The target is a Crp/Fnr family transcriptional regulator from Sphingobacteriaceae.

Target sequence: MPLSNKYIVAIQHKILEIYPGEVLDYYLLENNTPVISQNSLLSFLGVYTGGSEKVFFPEEKKMISFQTDSGTIEVGIPAEMLPLICVGFADFGISNMHYKGISENAFRLLISLSLSGLSSLIDETKAEE

Starting binder sequence: DRAARYVKFIIRLMIKFLKRMKALARSSGDDDDARELRAYLRRRGKPVRRLVKKPVFDPEERRELLDELDRIMA

Predicted structure:
Amino acid sequence: MPLSNKYIVAIQHKILEIYPGEVLDYYLLENNTPVISQNSLLSFLGVYTGGSEKVFFPEEKKMISFQTDSGTIEVGIPAEMLPLICVGFADFGISNMHYKGISENAFRLLISLSLSGLSSLIDETKAEE
Amino acid sequence: DRAARYVKFIIRLMIKFLKRMKALARSSGDDDDARELRAYLRRRGKPVRRLVKKPVFDPEERRELLDELDRIMA
């Protein structure tokens, strides 16, 4: 088997402004899977793992490693999974006072997703191509 | 409508989370912690209540969810 880059490639990158100045990185992968950059979600939530630690996700095994438009390797959260991931962080943050801010940010994101409709954001992005 | 179903799913997910938080508060033996958690539930429940009032829900569903939220925030 040849050794080469076998990561699926992002064919589109958009910055989603959730609240003024607070963004998520959206990518459309070459298999047409819309994902949210895991690192951008962690940054939005205020989660710092030291860059090398796994973050506990309810659906971790459904995350997708991919190559970005700048050539770096990132982990993507399937956009449809974002609400469940947010609830997982909200639940985790409630049981530990050090993570109370993470729970608040996760809930703020859930509110925004409800208002705008994640499927509408995904559809809108696809239609713009 | 797929978009409407997805929005309803997210809203119901938030209500389920708030119910779990209230259940945790009831298992606590500290009256001060319960009072703080009730205030938290009201602060987080108000935005969800506003979302439930949007016309994505049938009137009967809306009433059921508003009643549930009022119980959670009581």

All structures and outcomes described here come from computation, and none has been measured in the laboratory.

What happens when the starting binder receives Ile10Val and Pro47Met together? Ile10, on its first helix, rests against the target's Pro83 and Leu113, while Pro47, on its second helix, only grazes the target's Ile111.

The modelled interaction gets stronger, and this variant becomes the current lead. Val10 keeps the old contacts and adds the target's Leu110 and Ser114, and Met47 settles against Ile111. The binder's Val7 and Ile11 also reach Ser114, although its Leu51 leaves the target's Leu115. The smaller valine may let the first helix sit closer, while methionine offers more nonpolar reach than proline, but neither change can be credited alone.

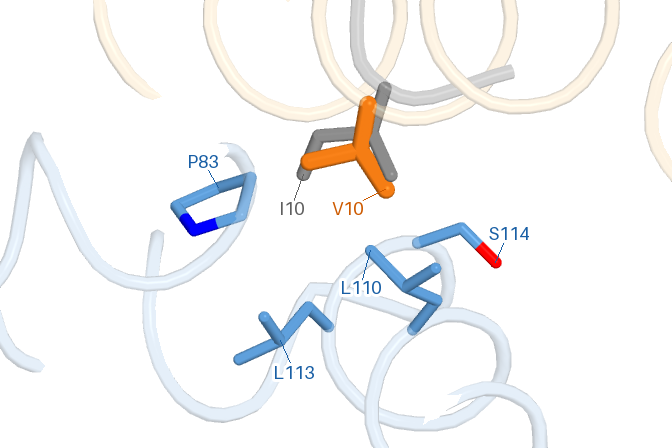
Ile10Val beside target Pro83, Leu110, Leu113 and Ser114, with the old side chain in gray, the new one in orange and target residues in blue. The close-ups each come from a single predicted structure, whose polar contacts are dashed; the discussion ignores those that don't recur across predictions.

How does the current lead respond to Met14Ala with Arg44Tyr? Met14, on the first helix, lies against the target's Phe107 and Leu110, and Arg44 meets the same Phe107 from the second helix.

This variant ranks far worse. It has no reliable predicted placement on the target, so there are no new contacts to read. Alanine probably leaves a hollow over a hydrophobic patch, and tyrosine replaces a flexible, charged chain with a rigid ring. Either could be responsible.

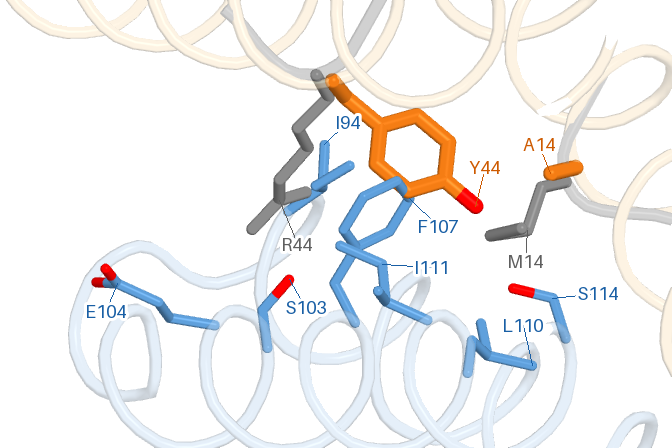
Arg44Tyr and Met14Ala, overlaid on the lead's pose, near target Glu104, Phe107, Leu110 and Ile111.

What is the effect of combining Val10Leu and Tyr40Trp? The binder's Val10 sits among the target's Pro83, Leu110, Leu113 and Ser114, and Tyr40, on the second helix, brushes the target's Lys100.

By the model, the variant is far less likely to bind, and no trustworthy complex emerges. Both changes enlarge a side chain, so crowding is plausible, though this pair cannot show where it would arise.

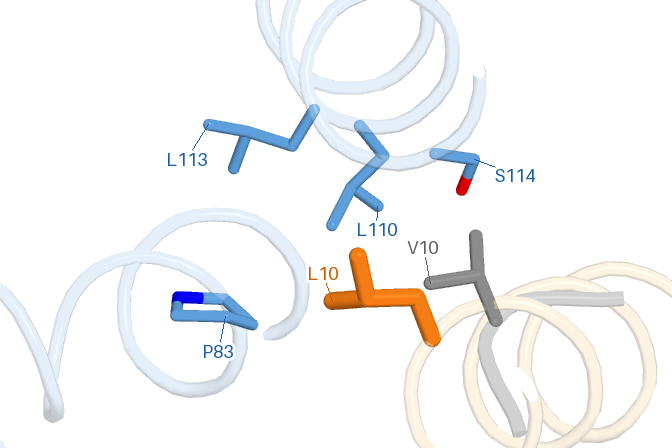
Val10Leu among target Pro83, Leu110, Leu113 and Ser114.

Where do Arg20Ile and Leu24Met, both on the first helix, take the design? Arg20 forms a salt bridge with the target's Asp91, and Leu24 makes only glancing contact with the target's Ile94.

The pair ranks far worse than the current lead, leaving the binder's position uncertain. Isoleucine cannot pair with a carboxylate, which makes loss of the salt bridge a reasonable suspect, although the methionine may contribute.

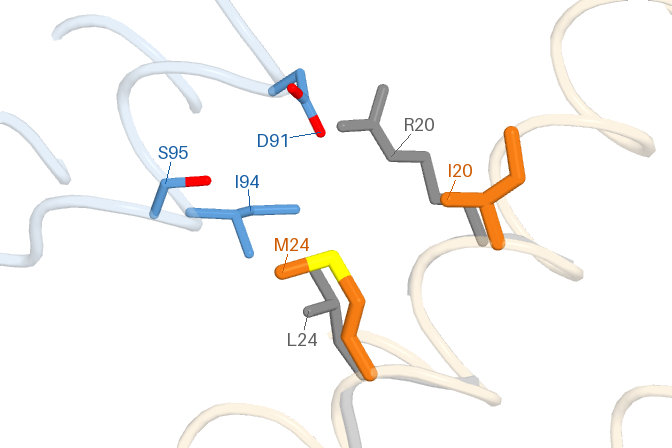
Arg20Ile and Leu24Met, overlaid on the lead's pose, with target Asp91, Ile94 and Ser95.

What does Met14Leu do by itself? It exchanges one hydrophobic side chain for another where the binder touches the target's Phe107 and Leu110.

The modelled interaction gets weaker, so methionine stays. Leu14 keeps both contacts and adds the target's Ile111, and the binder's Leu51 regains the target's Leu115, but the salt bridge from binder Arg43 to target Glu104 disappears. Branched leucine may fit less easily than pliable methionine and shift the helices a little. Touching more residues need not mean a better fit.

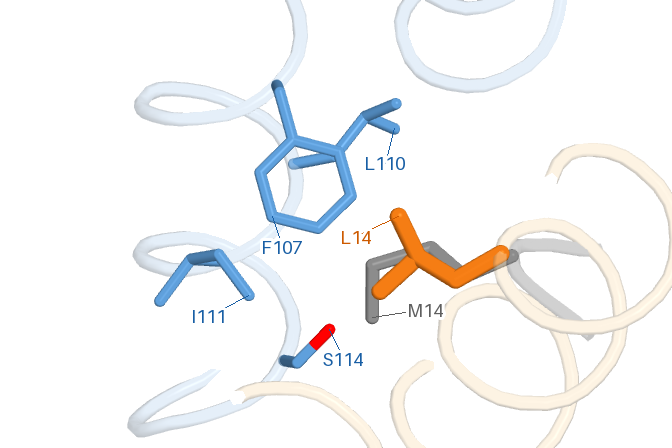
Met14Leu facing target Phe107, Leu110, Ile111 and Ser114.

How does Tyr40Trp fare without a partner change? In the current lead, this second-helix tyrosine just skims the target's Lys100.

Binding becomes far less likely by the model, which finds no dependable arrangement for the pair of proteins. Tryptophan alone is therefore enough to cause a drop like the one seen alongside Val10Leu. The tyrosine's faint contact does not explain this, though the broader indole ring may simply lack room.

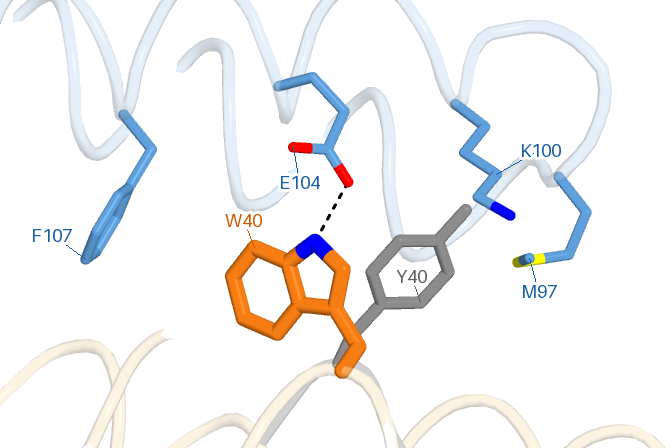
Tyr40Trp with target Met97, Lys100, Glu104 and Phe107.

What follows from Ala3Phe together with Arg44Met? Ala3, near the start of the first helix, is scarcely in contact with the target's Asp123, while Arg44 leans on the target's Phe107.

The result ranks far worse and cannot be placed on the target with confidence. Phenylalanine may bring unwelcome nonpolar bulk beside an acid, and methionine removes a positive charge near the target's Glu104. Together with the Arg44Tyr variant, this suggests that the arginine matters, but neither variant isolates it.

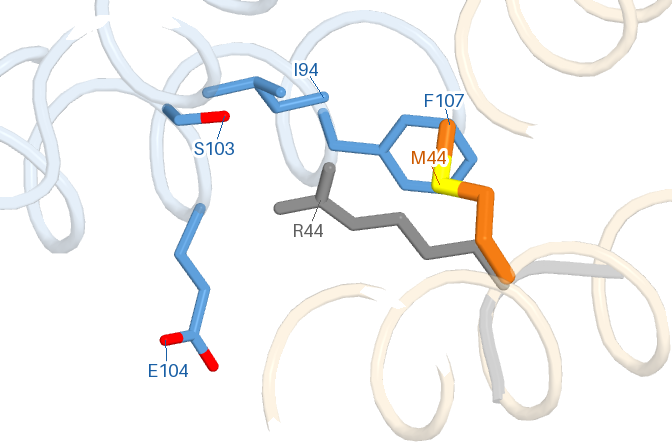
Arg44Met, overlaid on the lead's pose, near target Ile94, Ser103, Glu104 and Phe107.

What happens when Arg20Glu reverses a charge on the first helix? The original arginine is the salt-bridge partner of the target's Asp91.

The model rates this variant far less likely to bind and gives it no settled position. Glutamate would face another negative side chain, presumably turning attraction into repulsion. This single change supports the idea that the Arg20Ile variant also suffers from losing the positive charge.

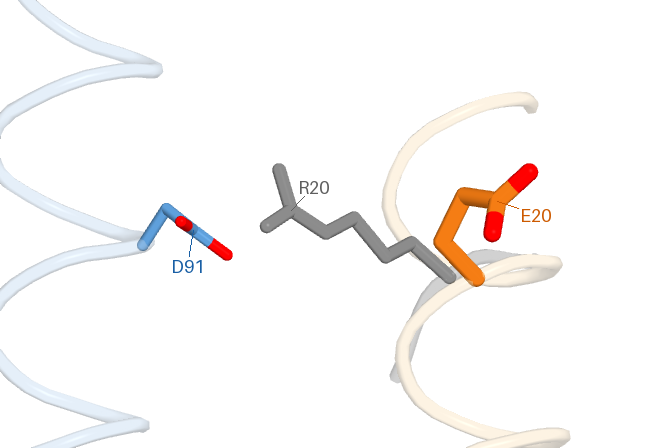
Arg20Glu, overlaid on the lead's pose, opposite target Asp91.

How do Tyr6Trp and Phe9Val, early in the first helix, affect the design? Tyr6 hydrogen-bonds to the backbone of the target's Ala79 and touches its Pro83, Ser119 and Ile122. The binder's Phe9 covers the target's Pro83 and Leu84.

Together they rank far worse, with no credible complex to inspect. Aromatic rings often stack well on proline, and both changes could disturb that packing: tryptophan alters the ring's shape and drops the hydroxyl, while valine has much less reach. Their separate shares are unknown.

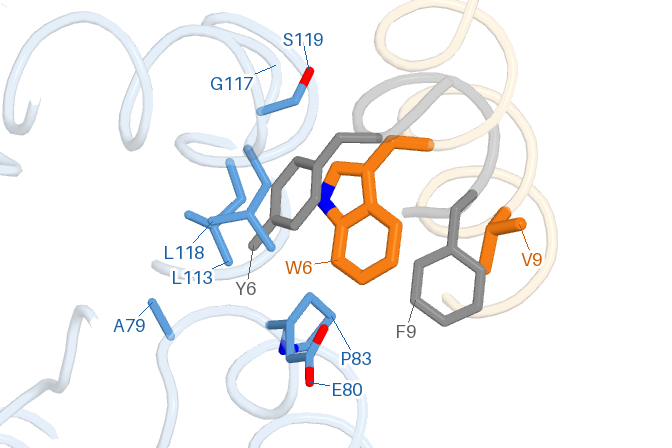
Tyr6Trp and Phe9Val around target Ala79, Pro83, Leu118 and Ser119.

What comes of Met14Trp, which puts an aromatic side chain where the binder's methionine meets the target's Phe107 and Leu110?

The variant is much less likely to bind, by the model, and its docking is unresolved. A large, stiff ring probably cannot fit the space that methionine threads through. Since leucine also ranks below methionine, shape seems to matter here as well as hydrophobicity.

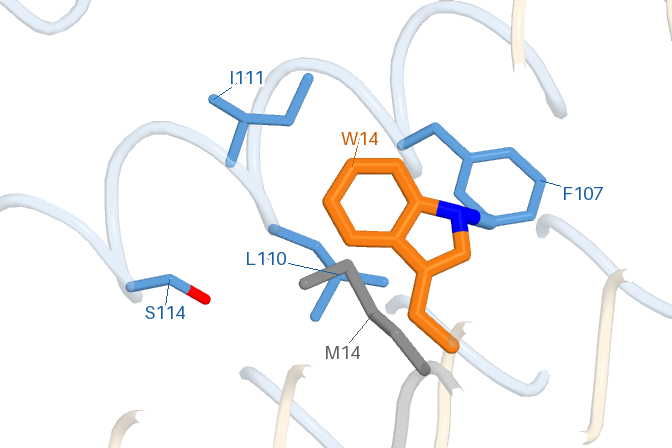
Met14Trp beside target Phe107, Leu110, Ile111 and Ser114.

What does Phe17Leu do to the interface? From the first helix, Phe17 contacts the target's Val87, Ala90, Asp91, Ile94 and Phe107.

The modelled interaction gets much stronger, making this variant the current lead. Leu17 retains those contacts except Ile94, and the binder's Met21 now lies against the target's Phe107. The contacts alone hardly explain so large a gain. Perhaps the phenyl ring is oversized for the site, and leucine keeps it covered while letting neighboring side chains settle.

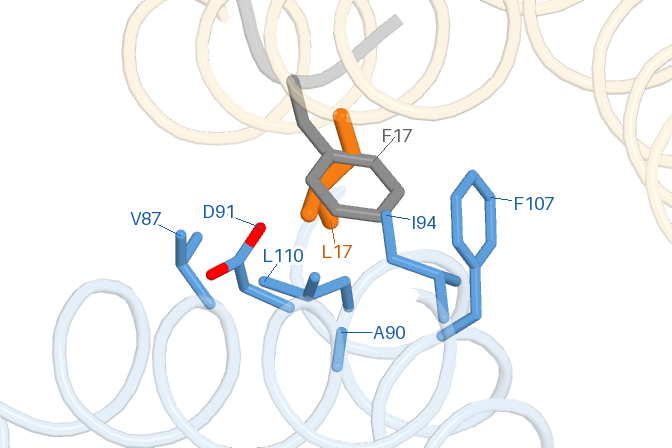
Phe17Leu among target Val87, Ala90, Asp91, Ile94 and Phe107.

With Leu17 in place, how do Met21Thr and Ala39Arg fare? Met21, on the first helix, touches the target's Ile94 and Phe107, whereas Ala39, on the second, has no consistent contact with the target.

This variant ranks better, and both changes pass into the current lead. Thr21 only grazes Ile94, and Arg39 finds no lasting partner. Elsewhere, the binder's Leu37 and Tyr40 gain contact with the target's Met97, and binder Arg20 lies more closely against target Asp91. Binder Leu17 loses target Val87, and Tyr40 loses a hydrogen bond to target Ser103. A shorter residue at position 21 might let the second helix approach Met97, but an indirect contribution from the arginine cannot be excluded.

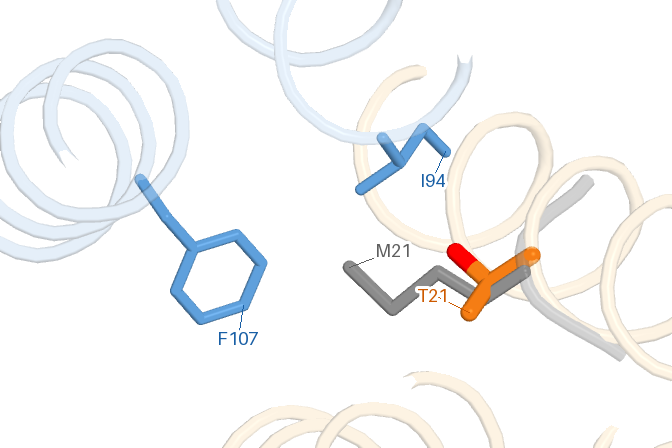
Met21Thr next to target Ile94 and Phe107.

What results from pairing Val48Tyr with Lys54His? Val48, on the second helix, lightly touches the target's Phe107, and Lys54, in a binder loop, hydrogen-bonds to the backbone of the target's Leu115.

The ranking is far worse, and the prediction offers no convincing bound structure. Histidine may be too short to preserve the hydrogen bond, or tyrosine too bulky for the space beside Phe107. Both could apply.

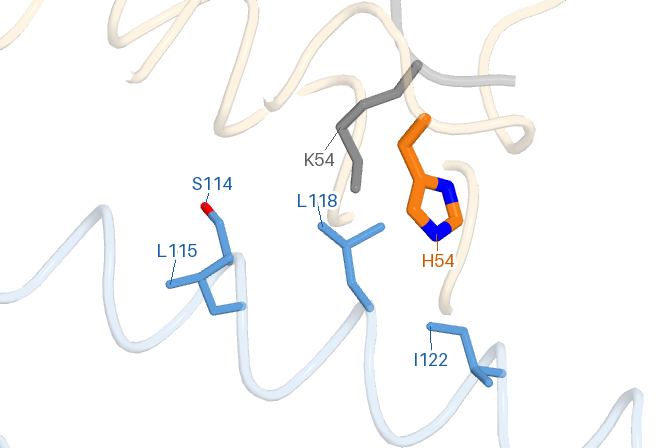
Lys54His near target Ser114, Leu115, Leu118 and Ile122.

How does Tyr40Met compare with the current lead? The binder's Tyr40 now rests on the target's Ile94, Met97 and Glu104, and forms a hydrogen bond with that glutamate.

The modelled interaction is essentially unchanged, and the lead keeps its tyrosine. Met40 holds on to Ile94 and Met97 but not Glu104. Other contacts shift both ways: binder Met47 gains target Phe107, for example, while binder Glu36 no longer lies against target Lys100. Nonpolar coverage may be the main job at this position, one that a flexible chain can do without tryptophan's bulk.

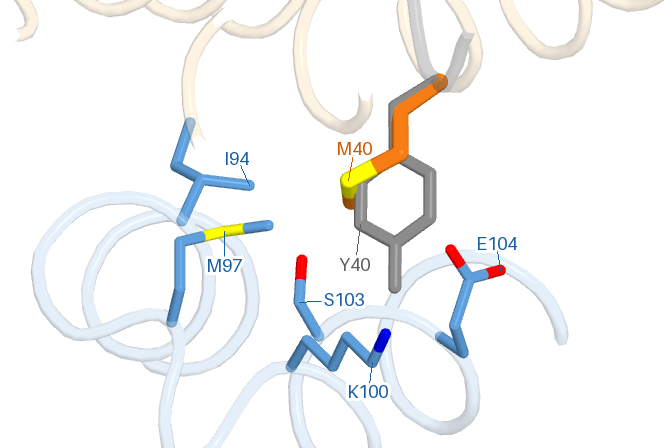
Tyr40Met with target Ile94, Met97, Lys100, Ser103 and Glu104.

What happens when Val10Tyr and Thr21Phe add aromatic rings to the first helix? Val10 is surrounded by the target's Pro83, Leu110, Leu113 and Ser114, while Thr21 sits at the edge of the target's Ile94.

By the model, binding is far less likely, and no clear placement emerges. Tyrosine could overfill the site around position 10, and phenylalanine could obstruct the close approach near Ile94. The variant does not distinguish these possibilities.

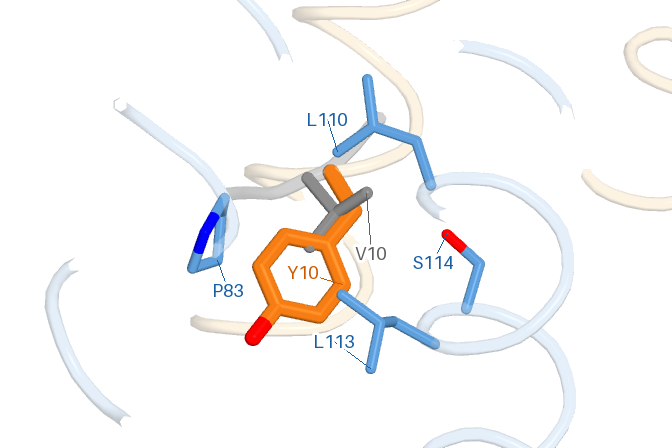
Val10Tyr facing target Pro83, Leu110, Leu113 and Ser114.

What does Val10Leu do on its own? It adds a carbon to the binder side chain nestled among the target's Pro83, Leu110, Leu113 and Ser114.

The modelled interaction gets much weaker, so valine remains. Leu10 keeps Pro83, Leu113 and Ser114 but loses Leu110. Nearby, binder Tyr6 leaves target Gly117 and Leu118, and binder Val7 trades Ser114 for Gly117. New contacts by the binder's Val48 and Leu51 do not compensate. Leucine probably nudges the first helix out of its seat, consistent with valine also coming out ahead of isoleucine and tyrosine in the paired changes.

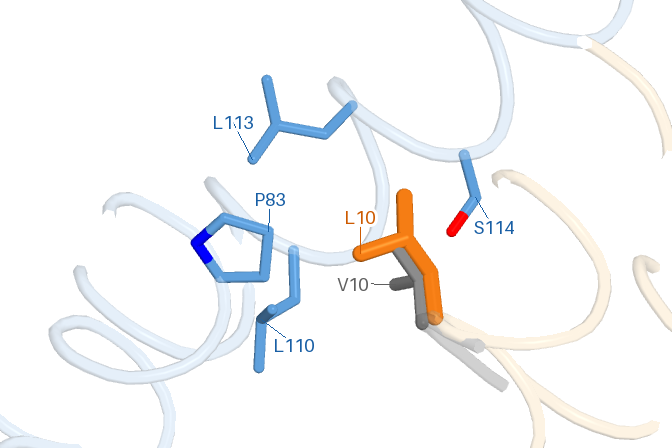
Val10Leu beside target Pro83, Leu110, Leu113 and Ser114.

The best design overall carries Ile10Val, Phe17Leu, Met21Thr, Ala39Arg and Pro47Met. It ranks far better than the starting binder, and its interface is predicted with confidence.

Final binder sequence: DRAARYVKFVIRLMIKLLKRTKALARSSGDDDDARELRRYLRRRGKMVRRLVKKPVFDPEERRELLDELDRIMA

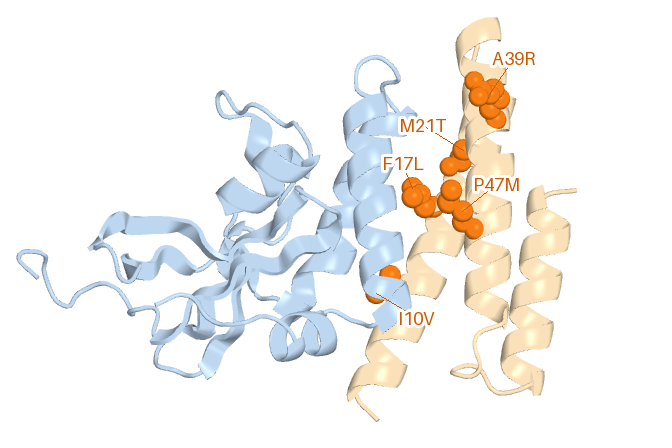
The whole final complex, with the target in pale blue, the binder in pale orange and side chains that differ from the start as orange spheres.

For this target, the predictions favor a first helix with closely sized hydrophobic side chains: a small valine at position 10 between the target's Pro83 and Leu110, a flexible methionine at 14 against its Phe107, Leu110 and Ile111, and leucine in preference to phenylalanine at 17. The binder's Tyr6, Phe9 and Leu13 complete the cover around target Pro83. On the second helix, tyrosine or methionine at 40 suits the target's Ile94 and Met97, and binder Met47 meets target Ile111, although Met47, Thr21 and Arg39 are supported only as members of pairs.

Around that core, the predictions favor complementary polar groups, most clearly a positive side chain at binder position 20 facing target Asp91. The best design also pairs its Arg43 and Arg44 with target Glu104, its Glu36 with target Lys100, and its Lys54 with the backbone of target Leu115. The clearest things to avoid in the binder, by the model, are leucine at 10, tryptophan at 14 or 40, a negative charge at 20 and, less severely, leucine at 14.